Editing a nanobody against a bacterial toxin

The target is a bacterial toxin: MKPFRWSPEKNEIVKAERGMSFERIVVSIEAGGLLDILAHSNQAKYPGQRVLVVACDSYVYLVPFVEEEDYFFLKTVIPSRKATRDYLDQGETDAEK

The starting binder is a nanobody, numbered sequentially along its chain: QVQLQESGGGLVEAGGSLRLSCLGSGLNDDIDYTGWFRQAPGKEREFVASIILFGDNTNYADSVKGRFTISRDNAKNTVYLQMSSLKPEDTAVYYCAGPEDWDEYVWGQGTQVTVSS

Every gain, loss and unchanged outcome described here, like every structure, is a computational estimate rather than a measurement.

What does G55I/W102Y do to the starting design? Binder G55, in CDR2, has no steady contact. W102, in CDR3, hydrogen-bonds to target H40 and lies against H40, V51, L62, P64 and I78.

Result: Predicted binding is about the same, so the starting design remains the current lead. I55 reaches target Y59, while the smaller Y102 loses I78 and the hydrogen bond. The gain and losses may offset each other.

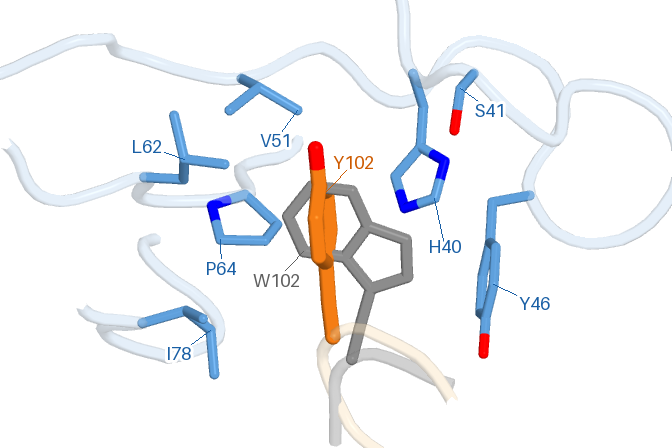
W102Y near target H40, V51, L62, P64 and I78, with the old side chain gray, the new one orange and target residues blue. Each close-up shows one of several predicted models, with close polar atoms joined by dashes; the text follows the consensus of the predictions, so the two can differ.

How does D32N/F54S/N57D fare? Binder D32, in CDR1, hydrogen-bonds to target Y59, pairs backbones with P79 and rests on R81. In CDR2, F54 lies against target Y59 and R81, and N57 grazes R18.

Result: The mutant is predicted to bind more weakly and is set aside. It has no reliably modelled position on the target. Removing both a negative charge and an aromatic ring beside target R81 may be responsible, but the edits cannot be separated.

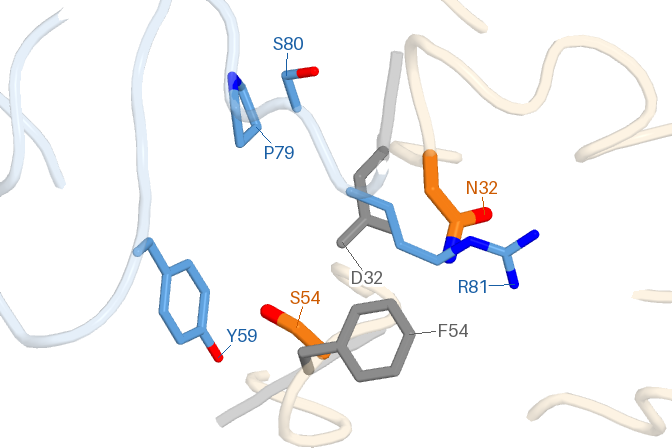
D32N and F54S beside target Y59, P79, S80 and R81.

What happens with Y33F/D101S? Binder Y33, in CDR1, leans on target R18. D101, in CDR3, forms a salt bridge with target K45 and a hydrogen bond with Y46.

Result: Predicted binding hardly changes, and neither edit is kept. F33 touches target E17 as well as R18, while S101 has no lasting contact. Neither the tyrosine hydroxyl nor this salt bridge seems essential.

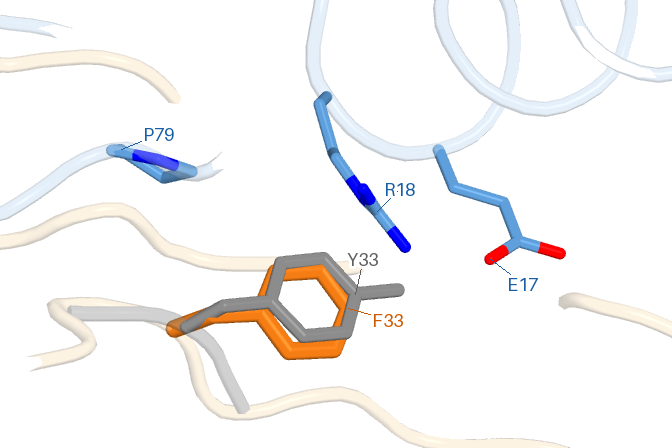
Y33F beside target E17, R18 and P79.

What is the effect of D32Y/S50N/W102Y? Binder D32 holds target Y59, P79 and R81, S50 in CDR2 hydrogen-bonds to the backbone of target E17, and W102 covers the patch around target H40.

Result: These edits are predicted to destabilize the complex greatly and are dropped. No dependable binding arrangement emerges. Since W102Y appeared earlier in a neutral mutant, suspicion falls on the larger side chains at 32 and 50, which may not fit where short polar ones made hydrogen bonds.

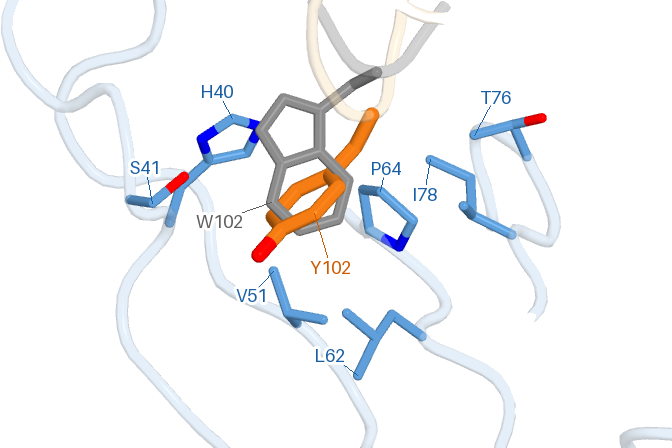
W102Y among target H40, S41, V51, L62, P64, T76 and I78.

How does Y33L/P99L compare with the current lead? Binder Y33 rests on target R18, and P99, in CDR3, makes no steady contact.

Result: Predicted binding is much stronger, and this mutant becomes the current lead. L33 touches target R18 and P79, and L99 touches R18 and I78. The leucines probably form a snug nonpolar surface against those residues, including the hydrocarbon stem of the arginine, though neither can be credited alone. CDR1 also rearranges: binder D29 replaces D30 against target K82, and D32 trades its bond to the P79 backbone for one to the R81 backbone.

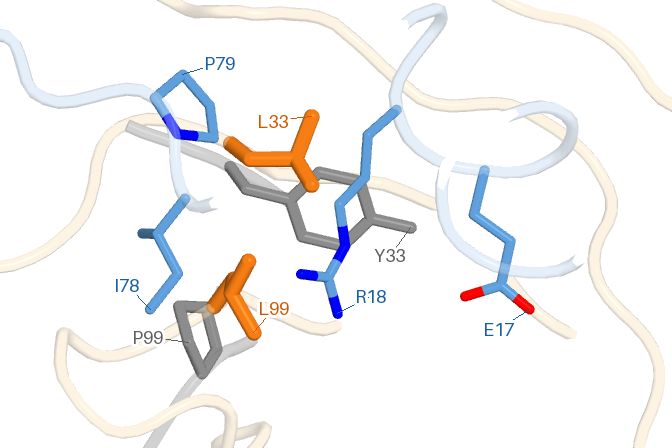
Y33L and P99L with target E17, R18, I78 and P79.

What follows from D56G/E100D/W102Y? Binder D56, in CDR2, has no stable contact, and E100, in CDR3, only brushes target I78. In the current lead, W102 sits against target H40, S41 and Y46, with its backbone hydrogen-bonded to Y46.

Result: The combination is predicted to stabilize the complex, and all three edits carry forward. Y102 lies against target H40, N42 and Y46 and hydrogen-bonds to S41, while G56 and D100 make no new contacts. Tyrosine may suit this polar loop, but the other edits could equally act through the shape of the binder's loops.

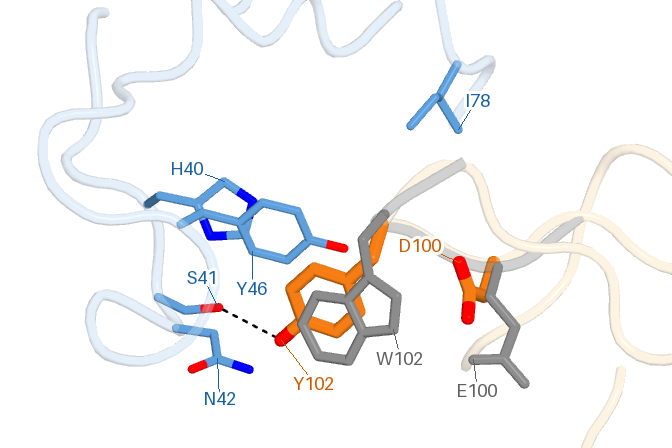
W102Y and E100D near target H40, S41, N42, Y46 and I78.

What does D32G/F54G/G55I change? Binder D32 hydrogen-bonds to target Y59 and the R81 backbone, F54 leans on R81, and G55 barely reaches Y59.

Result: Predicted binding stays level, and the current lead stands. G32 keeps only glancing contacts and G54 has no steady ones, but I55 settles against target Y59, which also gains a hydrogen bond from the backbone of binder L53. These additions may compensate for the missing side chains.

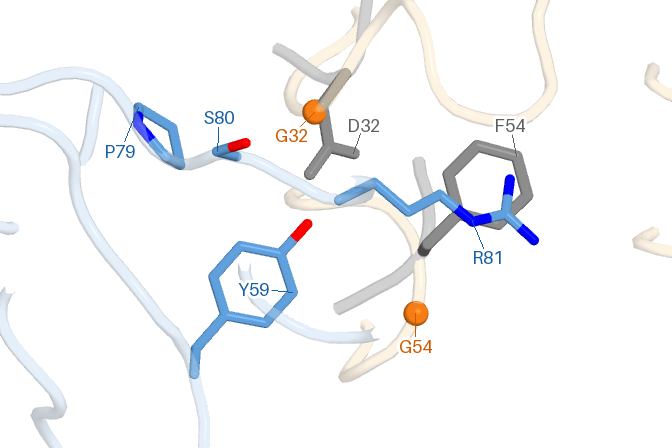
D32G and F54G next to target Y59, P79, S80 and R81.

Where does N28D/N59G leave the complex? Binder N28, in CDR1, has no steady contact. Binder N59, in CDR2, lies against target E17 and R18 and hydrogen-bonds to the G19 backbone.

Result: Predicted binding is weaker, so the mutant is discarded. Neither new residue holds the target, and binder E104 loses its hydrogen bond to target Y46. The likeliest cause is the loss of the asparagine at 59, whose amide is well suited to bonding with exposed backbone.

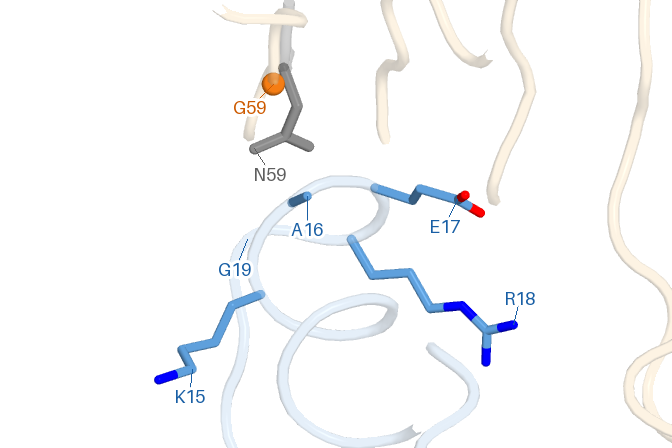
N59G alongside target K15, A16, E17, R18 and G19.

What comes of D29N/D32P/L33F, all in CDR1? Binder D29 skims target R81, D32 hydrogen-bonds to Y59 and the R81 backbone, and L33 rests on R18 and P79.

Result: This mutant is predicted to bind far more weakly and is not kept. N29 loses touch with the target, P32 lies along target P79 to R81 without hydrogen bonds, and F33 gives up P79 for E17. Two negative charges also vanish near a positive stretch of the target, so several losses probably add up.

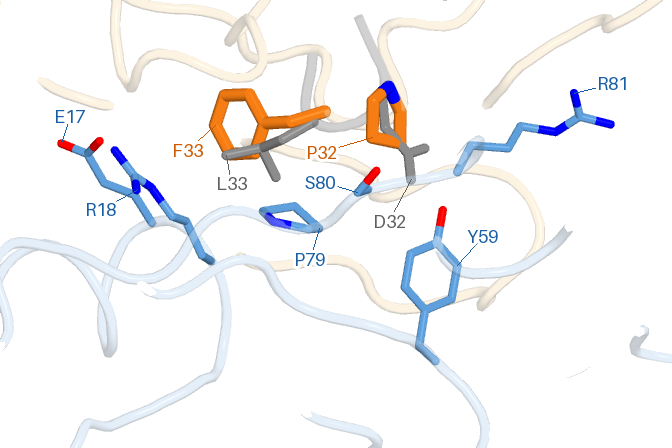
D32P and L33F with target E17, R18, Y59, P79, S80 and R81.

How does the complex respond to E104Q/Y105R in CDR3? Binder E104 has a salt bridge with target K45 and a hydrogen bond with Y46. Y105 hydrogen-bonds to target E17.

Result: There is little difference in predicted binding, and the current lead is retained. Q104 merely grazes target Y46, and binder Y102 slips off H40 and Y46. R105 forms a salt bridge with target E17 but sits near the positive R18, so attraction and repulsion may roughly cancel.

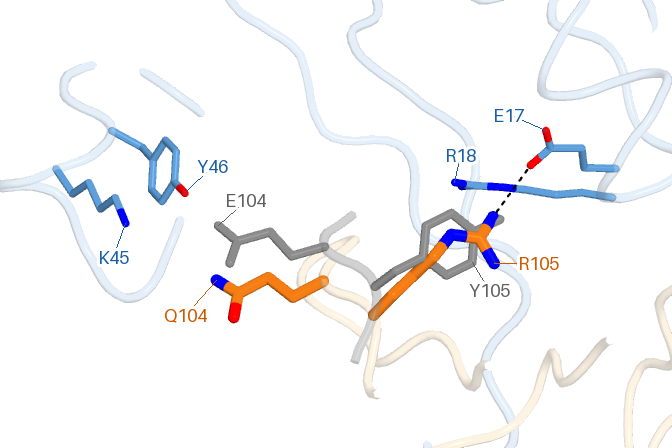
E104Q and Y105R near target E17, R18, K45 and Y46.

What about L33Q/G55M? Binder L33 sits against target R18 and P79, and G55 lightly touches target Y59.

Result: The pair is predicted to destabilize the complex and is left behind. Q33 keeps both contacts and adds a hydrogen bond to the target E17 backbone, and M55 reaches Y59, although binder Y102 loses target Y46. The contacts do not readily explain the decline; burying a polar amide in place of leucine may cost more than its bond returns.

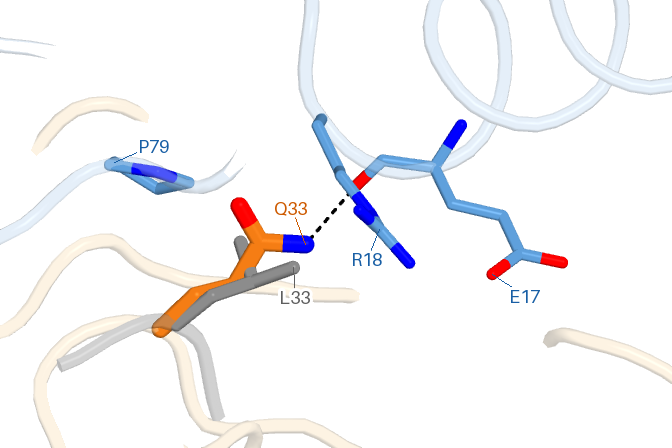
L33Q beside target E17, R18 and P79.

How does D29N/G55F turn out? Both old residues make only faint contact, binder D29 with target R81 and G55 with target Y59.

Result: Predicted binding is much weaker, and the current lead is unchanged. The N29 backbone hydrogen-bonds to target R85, F55 meets Y59, and binder Y102 again loses target Y46. Little here accounts for so large a drop. Both mutants carrying D29N fare badly, hinting that its charge matters near target R81, K82 and R85, but the bulky ring at 55 could also be at fault.

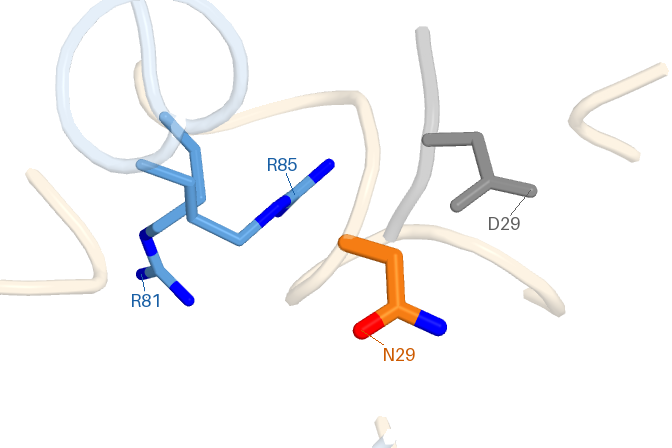
D29N with target R81 and R85.

What does F54G/G55I do with D32 left in place? Binder F54 leans on target R81, and G55 just brushes target Y59.

Result: The mutant is predicted to bind more tightly and takes over as the current lead. I55 lies against target Y59, while G54 only skims Y59 and R81. Binder I31 gains a backbone hydrogen bond to target R81, and D32 adds contact with P79 and a bond to the S80 backbone. Moving the bulk from 54 to 55 may let CDR1 seat more closely. This mutant differs from the neutral D32G/F54G/G55I only at 32, which isolates the predicted advantage of aspartate over glycine there.

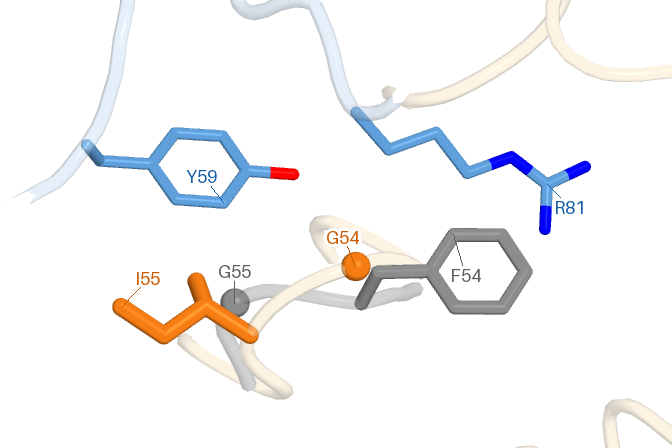
F54G and G55I beside target Y59 and R81.

What is the outcome of T34M/Y102W? Binder T34, in CDR1, has no regular contact. Y102 lies against target H40, N42 and Y46 and hydrogen-bonds to S41.

Result: Predicted binding is essentially unchanged, and the edits are not adopted. M34 stays out of the interface, while W102 reproduces the tyrosine's contacts and adds a backbone bond to target Y46. Either ring appears to serve, so the earlier gain with W102Y may owe much to its companion edits.

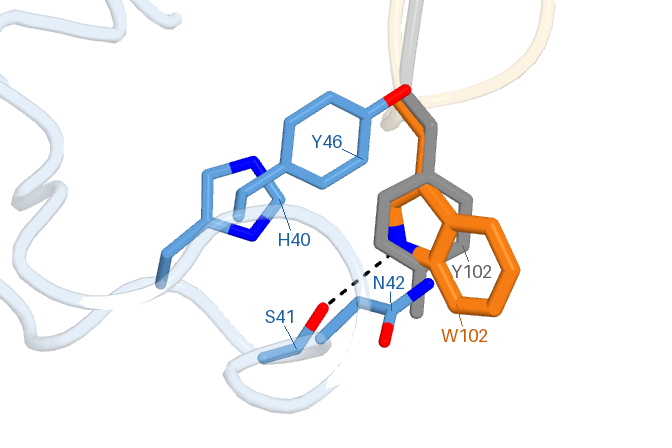
Y102W near target H40, S41, N42 and Y46.

How does I31D/D32L/N59R perform? Binder I31 bonds through its backbone to target R81, and D32 hydrogen-bonds to target Y59 and the S80 and R81 backbones. Binder N59 touches target E17 and R18 and bonds to the G19 backbone.

Result: A large destabilization of the complex is predicted, and the mutant is dropped. R59 finds the backbones of target K15 and A16, but D31 and L32 have no steady contacts, and binder N28, D29 and L53 lose their hold on target R81 and K82. Leucine's side chain cannot hydrogen-bond, and an aspartate one position earlier apparently cannot stand in for D32.

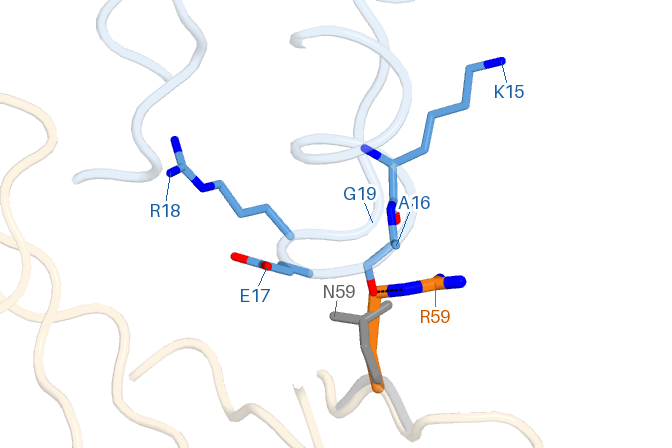
N59R alongside target K15, A16, E17, R18 and G19.

What results from I52V/D100S? Binder I52, in CDR2, rests on target Y59 and P79, and D100 grazes target I78.

Result: The predicted effect is neutral, leaving the current lead in place. V52 and S100 make the same contacts as their predecessors. A smaller branched nonpolar side chain seems sufficient at 52, and the charge at 100 appears dispensable.

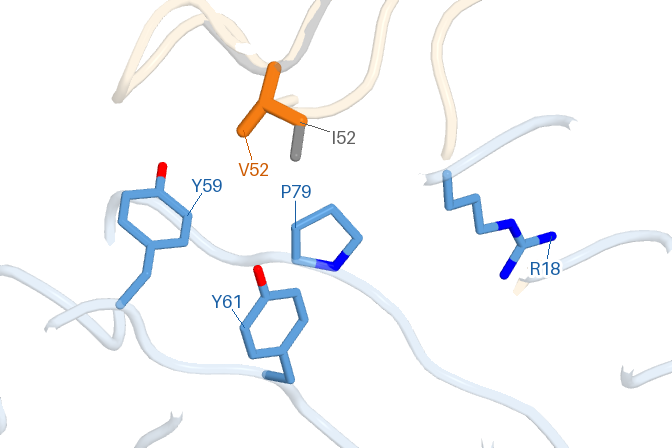
I52V with target R18, Y59, Y61 and P79.

What happens under I52P/D103V? Binder I52 lies against target Y59 and P79. D103, in CDR3, forms salt bridges with target K10 and R18 and hydrogen-bonds to T76.

Result: Predicted binding is far weaker, and neither edit survives. P52 loses contact, and V103 moves to target Y46 and I78 with the salt bridges gone. Binder D32, L33 and N59 also lose part of their grip. Proline may distort CDR2, and valine cannot balance the target's positive charges; either could drive the decline.

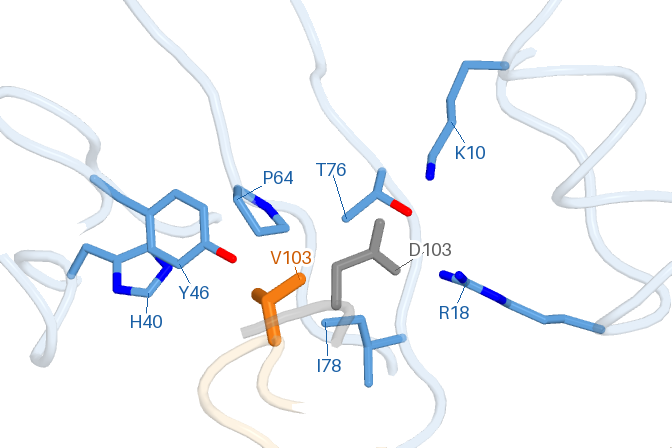
D103V among target K10, R18, H40, Y46, P64, T76 and I78.

How does D32I/G54L/D100Q compare? Binder D32 hydrogen-bonds to target Y59 and the S80 and R81 backbones. G54 skims target Y59 and R81, and D100 brushes I78.

Result: This mutant is predicted to bind much more weakly and is set aside. I32 touches target P79, S80 and R81 without hydrogen bonds, L54 meets Y59 and R81, and Q100 has no steady contact. Binder N28, I31 and L53 all release target R81. Nonpolar contact seems a poor substitute for the aspartate's bonds, though the other edits may contribute.

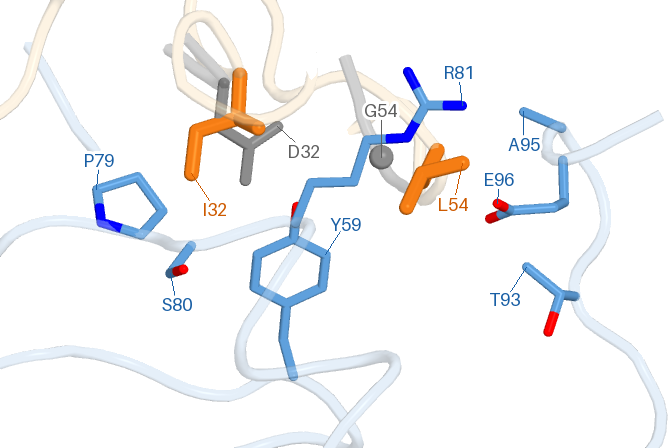
D32I and G54L near target Y59, P79, S80 and R81.

The best design overall is the lead reached with F54G/G55I, carrying Y33L/F54G/G55I/D56G/P99L/E100D/W102Y. It has a confidently modelled interface and much stronger predicted binding than the start.

Its sequence is: QVQLQESGGGLVEAGGSLRLSCLGSGLNDDIDLTGWFRQAPGKEREFVASIILGIGNTNYADSVKGRFTISRDNAKNTVYLQMSSLKPEDTAVYYCAGLDDYDEYVWGQGTQVTVSS

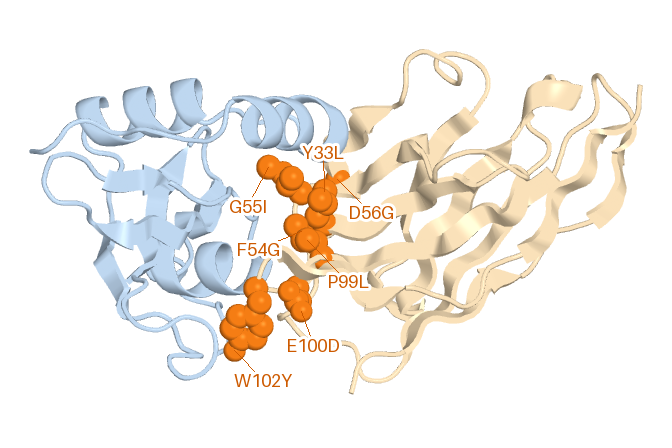
The final complex, with the target pale blue, the binder pale orange and side chains that differ from the start as orange spheres.

So what does this target want from a binder? The predictions favor aspartate at binder position 32, bonded to target Y59 and the backbone of S80 and R81. Around it they favor aliphatic side chains: leucines at 33 and 99 against target R18, I78 and P79, isoleucine or valine at 52, and isoleucine at 55 against target Y59, paired with glycine at 54.

They also favor keeping binder S50 and N59 for the target backbone at E17 and G19, D103 for target K10 and R18, and D29 for target K82 and R85, although each was changed only alongside other edits. Tyrosine or tryptophan suits 102, against target H40, S41, N42 and Y46. Binder positions 34, 100, 101, 104 and 105 look more forgiving.

The predictions argue against replacing D32, removing the charges at 29 or 103, and putting proline at 52, and more tentatively against glutamine at 33 or phenylalanine at 55. Added contacts alone are a poor guide, since several mutants gain them and are still predicted to bind more weakly.